The target is an IrrE N-terminal-like domain-containing protein from Enterococcus.

Target sequence: MNDFENLLDKVNSEVPVIELPLEEDTGYTGLYRNNRIYLDKTKSDRKKKVVLAEEFGHHKRTIGNILNYKDPEAWKEEWRARRYGIELLITLDDLLDCALNGCNNIYECSEHLNVTPEFFEDTLLHYFNKYGKYHYHRNFKFTFDNEFIFVESLKVFG

Starting nanobody, numbered sequentially along the chain: QVQLQESGGGLVQSGGSLRLSCAASRNIFDFFRMGWYRQAPGNQRELVASIYGNGAIFYVDSVKGRFTISRDIAENTVYLQMNSLNPEDTAVYYCKGRLAERGGTREYWGKGTQVTVSS

Folding the sequences together gives this model.
Amino acid sequence: MNDFENLLDKVNSEVPVIELPLEEDTGYTGLYRNNRIYLDKTKSDRKKKVVLAEEFGHHKRTIGNILNYKDPEAWKEEWRARRYGIELLITLDDLLDCALNGCNNIYECSEHLNVTPEFFEDTLLHYFNKYGKYHYHRNFKFTFDNEFIFVESLKVFG
Amino acid sequence: QVQLQESGGGLVQSGGSLRLSCAASRNIFDFFRMGWYRQAPGNQRELVASIYGNGAIFYVDSVKGRFTISRDIAENTVYLQMNSLNPEDTAVYYCKGRLAERGGTREYWGKGTQVTVSS
């Protein structure tokens, strides 16, 4: 099974996922409504994977133990749901794997991790907001920027 | 319903500058992300620059330092200032907007504006 099929099996265990000609009928490539996720079946598996993760983030916000404050700014609400989907698909270990394989820009990393370039931009922004410019994970120092990530081994010489 | 209209394309000599505009039919703070993409003949459409609702900005390596994305909130317009243009920048440039909305993913594209850089 490919990455999308694996995610689909996981998400389907919690919320029904229905693939149909959604964009033709509605203009949406993904939709979370009435406790169901709808995906446009005409998109690539890579695109469907990132959209599925995003809509699953909306599901988790609906059923999660989160305070029910209405956010008057639409982008804040989208960010809250999107953070879940980002961490579901891309961990710090995945970012490390990019660096160890010589992937140093948005396109190289997105190709390596099998996500869209836009999703990888979202990921960089998310981890910058979460950890700030510098973060230490497993014997490595991560440097986050809105434009790049850089990972360094913390070696002990002695 | 959302409409995006690009303008400002044209023919320019190498080393020259152009400013592209993308007028949105609704408040640009309604967008999670807006961006510029380009497509040269025979190539796939590629991301050039992005601006997020909170003002965060990204550029691809090939345009970094030469292009600047910005926005005018009062005019609901996103701009791409393109300096030091070279023939490799020749493409149709597209504006894309991704709405911030609960439980959905909708993306809107403009019709594109041609940029041609002569040697």
């Amino acid at each position: 099974m490919n990455d999308f099929e694996n995610l689909l099996d996981k998400v389907n265990s919690e919320v029904p996922v229905i693939e149909l000609p959604l964009e033709e009928d509605t203009g949406y490539t993904g939709l979370y409504r009435n406790n169901r996720i709808y995906l446009d079946k005409t998109k690539s598996d890579r695109k469907k994977k990132v959209v599925l993760a995003e809509e699953f983030g909306h599901h988790k916000r609906t059923i999660g133990n989160i305070l029910n404050y209405k956010d008057p700014e639409a982008w804040k609400e989208e960010w809250r749901a999107r953070r879940y989907g980002i961490e579901l698909l891309i961990t710090l270990d995945d970012l490390l794997d990019c660096a160890l394989n010589g992937c140093n820009n948005i396109y190289e990393c997105s190709e390596h991790l099998n996500v869209t370039p836009e999703f990888f931009e979202d990921t960089l922004l998310h981890y910058f907001n979460k950890y700030g410019k510098y973060h230490y994970h497993r014997n490595f120092k991560f440097t986050f920027d809105n434009e790049f990530i850089f990972v360094e081994s913390l070696k002990v010489f002695g | 319903q959302v409409q995006l209209q690009e303008s400002g394309g044209g023919l320019v000599q190498s080393g020259g500058s152009l400013r592209l505009s993308c007028a949105a039919s609704r408040n640009i703070f309604d967008f999670f992300r807006m961006g510029w993409y380009r497509q040269a003949p025979g190539n796939q459409r590629e991301l050039v620059a992005s601006i997020y609702g909170n003002g965060a900005i990204f550029y691809v390596d090939s345009v970094k330092g030469r292009f600047t994305i910005s926005r005018d909130i009062a005019e609901n317009t996103v701009y791409l200032q393109m300096n030091s243009l070279n023939p490799e920048d020749t493409a149709v440039y597209y504006c894309k907007g991704r709405l911030a909305e609960r439980g959905g993913t909708r993306e809107y594209w403009g019709k594109g504006t041609q940029v041609t850089v002569s040697s």

All structures and binding outcomes described here were computed, and none was measured.

The first variant carried T105V in CDR3. T105 had paired its backbone with the target strand at T29 and G30 and hydrogen-bonded to target E55. The replacement was predicted to boost binding greatly and became the running best. Valine kept the backbone pairing but lost the E55 bond, while binder F29 reached target K70. Both threonine and valine are β-branched and suit a strand, and the contacts did not explain so large a gain.

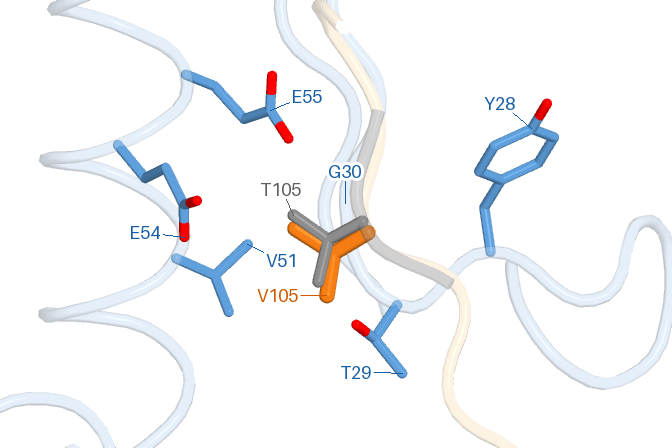
T105V beside target T29, G30 and E55, with the old side chain in gray, the new one in orange and target residues in blue. Dashes in these pictures mark polar contacts in a single prediction; the discussion ignores those that don't recur across predictions.

Next came N54S in CDR2 with R102G in CDR3. N54 had rested on target W75, while R102 had lain against target H58, I63 and I66 and formed a salt bridge with E78. The pair gave a predicted gain and was carried forward. Serine stayed on W75, glycine bonded to E78 through its backbone, and binder F29 moved onto W75. A more flexible CDR3 may have settled better, though neither replacement was tested alone.

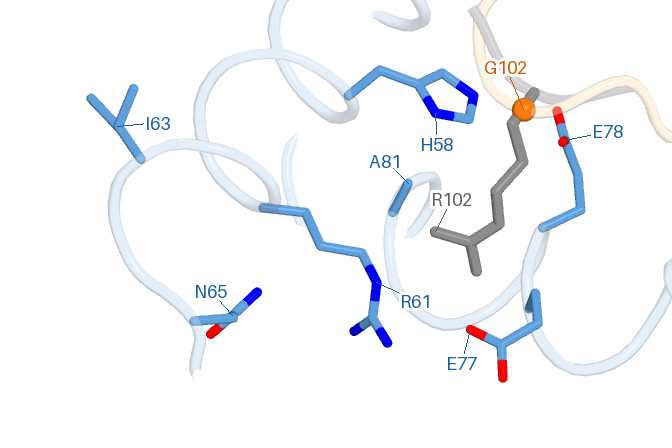
R102G near target H58, I63, E77 and E78.

R98E and G104A then changed CDR3 together. R98 had formed a salt bridge with target E54, close to R82, and G104 had only grazed target Y28, G30, L31 and E55. This variant was far less likely to bind, by the model, and could not be placed reliably. Glutamate would probably repel E54, and alanine might crowd the neighboring strand, so either could have been responsible.

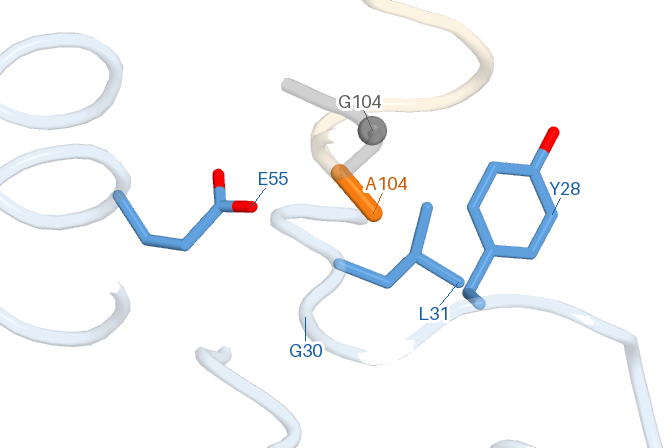
G104A laid onto the earlier design's pose, with target Y28, G30, L31 and E55.

The following variant combined S54I, F58V and G102Y. S54 had touched target W75, F58 had leaned on target E121, and G102 had made the backbone bond to E78. The result was a large predicted loss, with no dependable binding orientation. Added bulk at 54 or 102, or reduced reach at 58, could each have contributed.

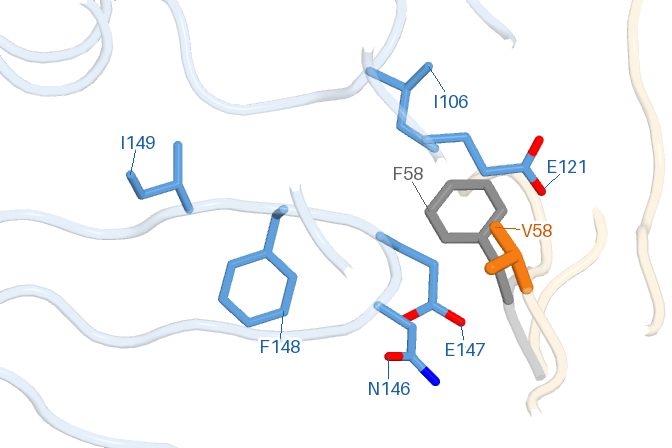
F58V near target I106, E121, N146 and E147.

R33Y, Y52W and R98M were tried together. R33 in CDR1 had formed salt bridges with target E121 and D122, Y52 in CDR2 had hydrogen-bonded to both while contacting W79 and L125, and R98 had paired with E54. Predicted binding fell sharply, and no convincing complex emerged. Removing two positive charges and a hydroxyl probably left this acidic surface short of partners.

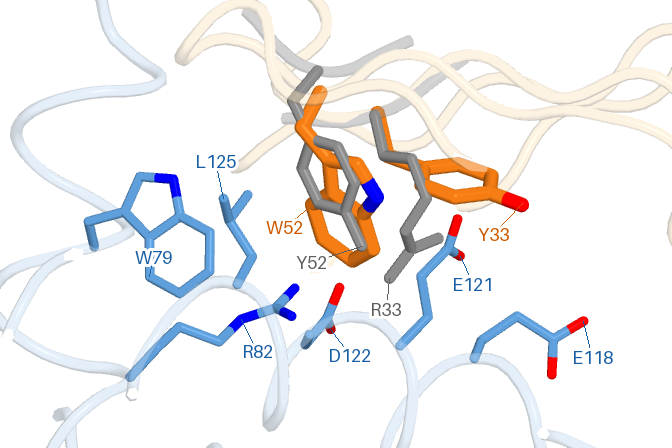
Y52W and R33Y laid onto the earlier design's pose, with target W79, E118, E121, D122 and L125.

G103Y altered a CDR3 glycine whose backbone had bonded to target Y32 and H58. It was predicted to diminish binding. The tyrosine met target Y28 and L31 and kept the Y32 bond, but the H58 bond disappeared and binder V105 lost its packing against target G30 and V51. The ring seemed to unseat the loop.

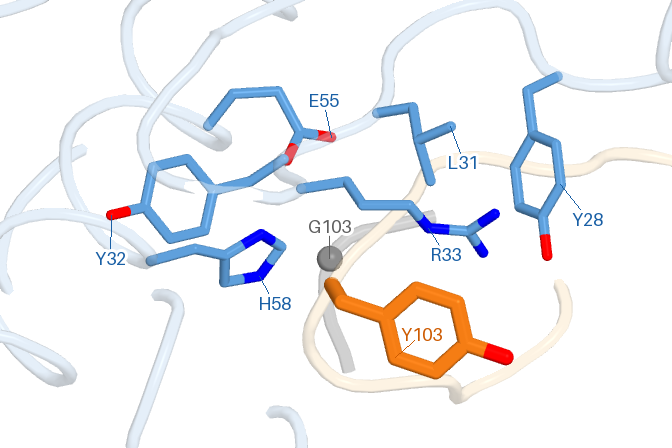
G103Y among target Y28, L31, Y32 and H58.

G103R replaced the same glycine, with its bonds to target Y32 and H58. Here the predicted loss was large. Arginine also kept only the Y32 bond, and it added no side-chain contact. Two such different residues both losing the H58 bond suggested that this turn needed glycine's small size or backbone freedom.

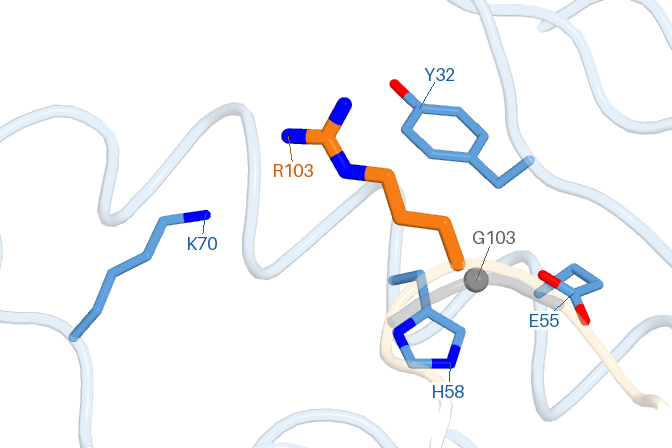
G103R near target Y32, E55, H58 and K70.

The running best, still carrying T105V, N54S and R102G, next received I57T, F58M and V105T. In CDR2, I57 had brushed target E147 and F58 had contacted E121, while V105 had followed the target strand and packed against G30 and V51. The variant was more likely to bind, by the model, and became the running best. Methionine spread across target E121, L124, L125, N146 and E147, whereas T57 stayed peripheral. The restored T105 regained the E55 bond and kept valine's packing. A flexible side chain at 58 may have fitted this partly hydrophobic patch well, but the credit could not be divided. Threonine's return showed that valine was not essential in this setting.

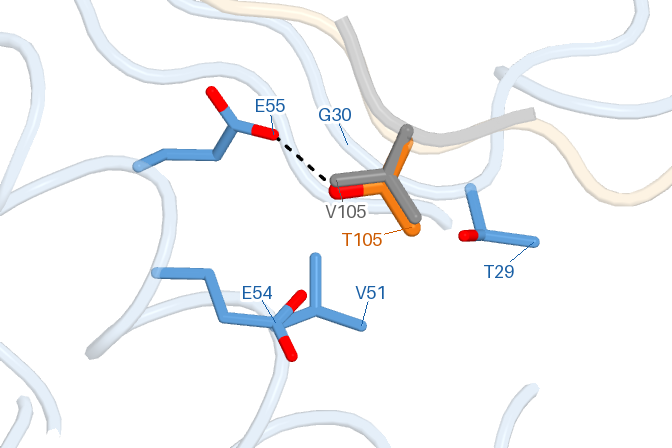
V105T beside target T29, G30, V51 and E55.

F32I changed a CDR1 residue that had lain across target E78, W79, R82 and D122. It was predicted to diminish binding severely. Isoleucine reached only E78 and W79, and binder M58 lost contact with target L125. The flat ring had apparently spanned two target helices in a way that a shorter, branched side chain could not.

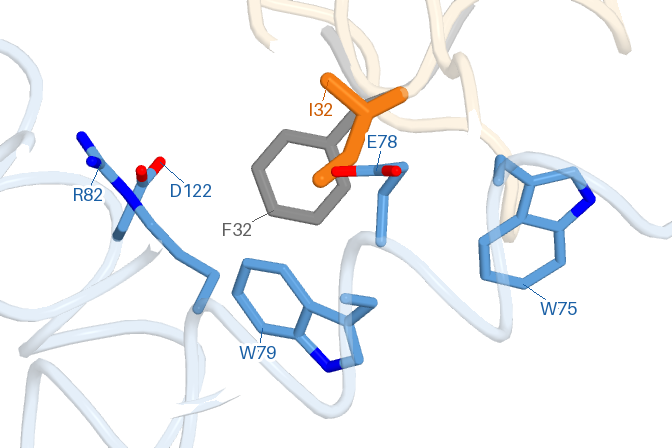
F32I with target W75, E78, W79, R82 and D122.

S54P, Y59L and R106K followed. S54 had contacted target W75, Y59 had rested on target E147, and R106 had lain along target G27 and Y28. Together they brought a large predicted loss. Proline and lysine kept their predecessors' contacts, but leucine hardly reached E147, and binder M58 again left target L125. Proline's rigidity or the missing ring at 59 may have disturbed CDR2.

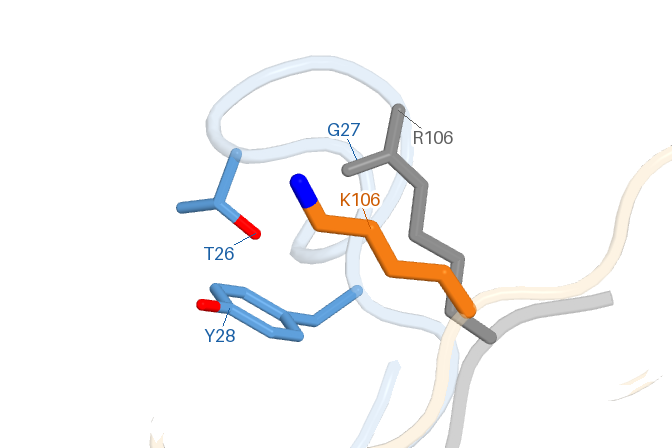
R106K beside target T26, G27 and Y28.

F29R replaced the CDR1 phenylalanine that had sat against target W75. Predicted binding was essentially unchanged, and the running best was retained. Arginine only skimmed W75, while binder R106 gained a hydrogen bond to target Y28. The aromatic contact at 29 therefore seemed dispensable.

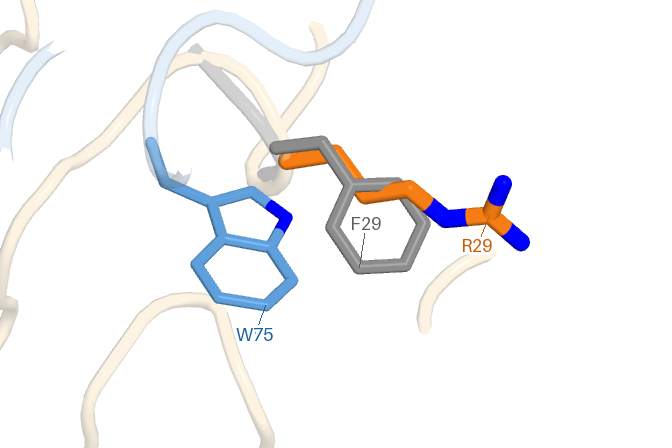
F29R next to target W75.

The next variant combined S50H, K96Y and T105Y. S50 had hydrogen-bonded to target E121, K96 had formed a salt bridge with target E118, and T105 had held the strand and E55. It was less likely to bind, by the model. Histidine kept the E121 bond, and Y105 kept the strand pairing while trading E55 for target K47. Y96 found no stable partner, and framework L47 of the binder lost its hold on target Y107. Losing the charge pair with E118 was one plausible cause among several.

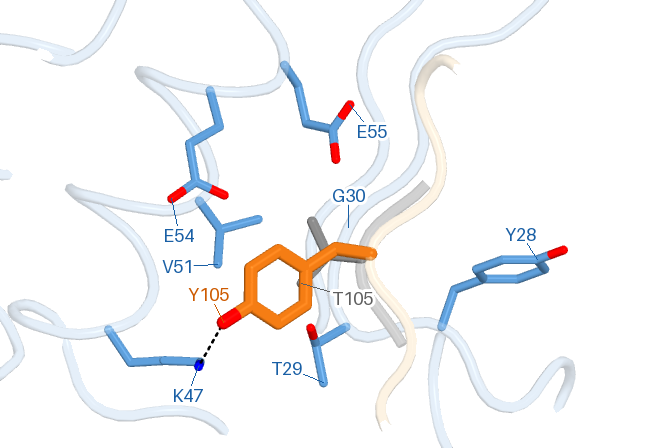
T105Y near target T29, G30, K47, V51 and E55.

F32V returned to the ring covering target E78, W79, R82 and D122. It gave a predicted loss, though a milder one than isoleucine had. Valine touched only W75 and E78, again suggesting that a small aliphatic residue could not fill the site. The contacts left unclear why it cost less than isoleucine.

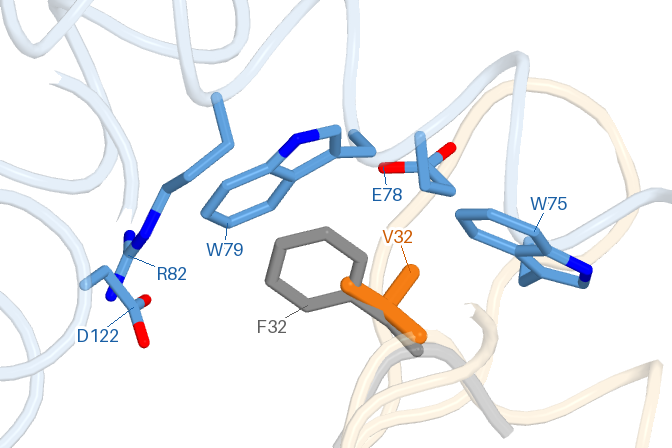
F32V with target W75, E78, W79, R82 and D122.

M58I replaced the methionine that had contacted target E121, L124, L125, N146 and E147. Predicted binding stayed about level, and methionine was kept. Isoleucine held E121, N146 and E147 but missed both leucines, so reaching them from this position appeared optional.

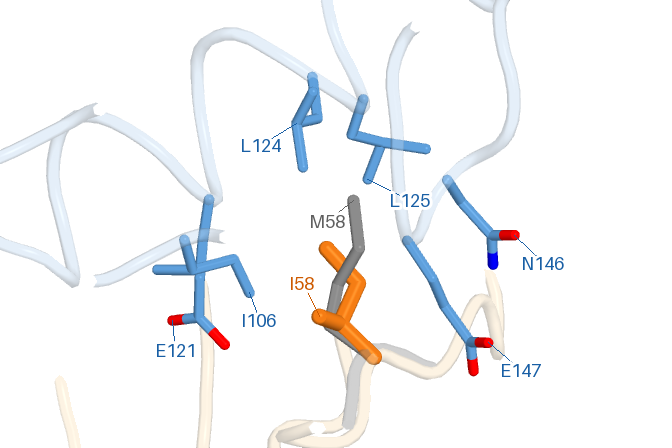
M58I near target E121, L124, L125, N146 and E147.

R33W was paired with Y59N. R33 had formed a salt bridge with target D122, near R82, and Y59 had contacted target E147. The pair was predicted to diminish binding greatly. Tryptophan hydrogen-bonded to target E121, asparagine scarcely touched E147, and binder F32 slipped off target W79 and D122. The lost charge and the displaced F32 may both have mattered, although a contribution from position 59 could not be excluded.

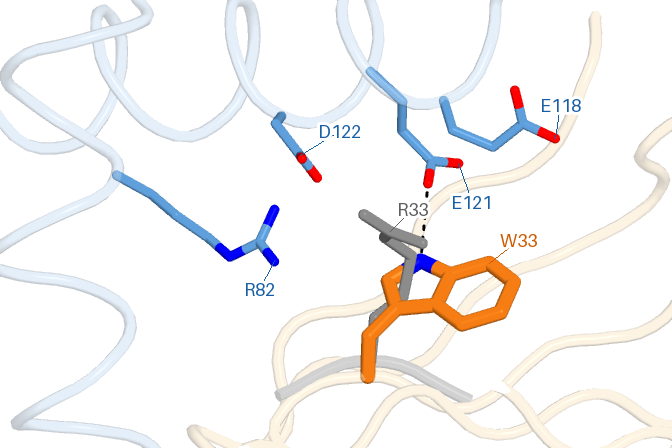
R33W among target R82, E118, E121 and D122.

Another variant brought together F29T, F32W and T105K. F29 had touched target W75, F32 had covered target E78, W79, R82 and D122, and T105 had joined the strand and bonded to E55. The outcome was a predicted loss. T29 of the binder largely let go of W75, while tryptophan preserved all of phenylalanine's contacts. Lysine formed salt bridges with target E55 and E78 but approached the positive R82 and left V51, and binder K96 lost its bridge to target E118. The new charge pairs perhaps failed to make up for a poorer fit.

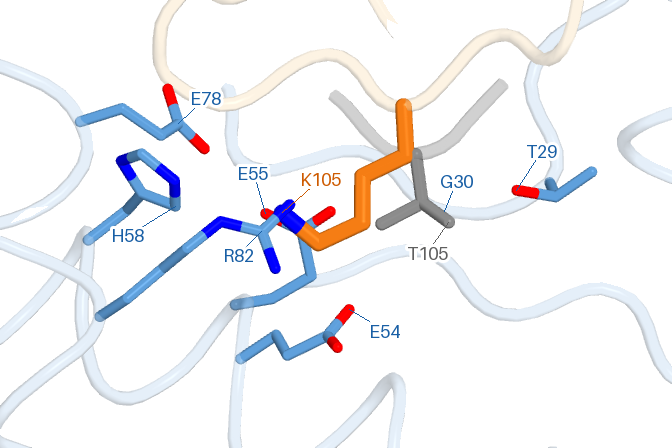
T105K near target T29, G30, E55, E78 and R82.

The best design overall was the one produced by I57T, F58M and V105T. It differed from the start by N54S, I57T, F58M and R102G, and was far more likely to bind, by the model, with a confidently predicted interface.

Final sequence: QVQLQESGGGLVQSGGSLRLSCAASRNIFDFFRMGWYRQAPGNQRELVASIYGSGATMYVDSVKGRFTISRDIAENTVYLQMNSLNPEDTAVYYCKGRLAEGGGTREYWGKGTQVTVSS

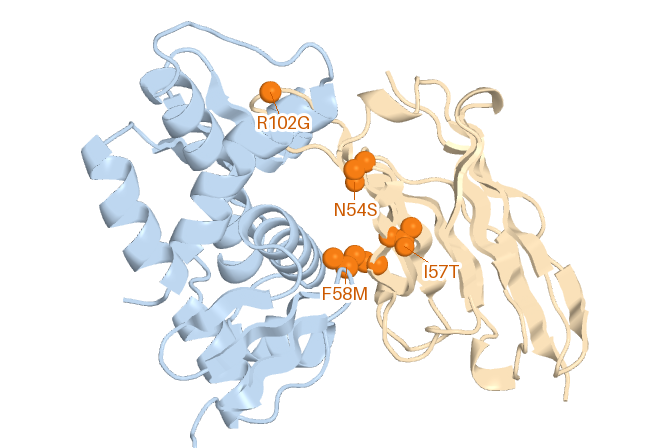
The whole final complex, with the target in pale blue, the binder in pale orange and side chains that differ from the start as orange spheres.

The predictions favored a CDR3 that paired its backbone with the target strand at T29, G30 and Y32, using glycine at binder position 103 and a compact, β-branched threonine or valine at 105. They also favored phenylalanine at binder position 32, lying over target E78, W79, R82 and D122. Single replacements gave the clearest warnings, against bulky residues at 103 and aliphatic ones at 32.

The target's acidic helices appeared to want positive charges and hydrogen-bond donors: binder R33 and Y52 at D122, S50 at E121, K96 and Y37 at E118, and R98 at E54. Variants that removed those charges, or binder Y59 beside target E147, all brought predicted losses, although each carried other replacements too. Small residues at binder positions 54 and 102 accompanied a predicted gain, position 58 accepted methionine or isoleucine, and position 29 tolerated giving up its ring.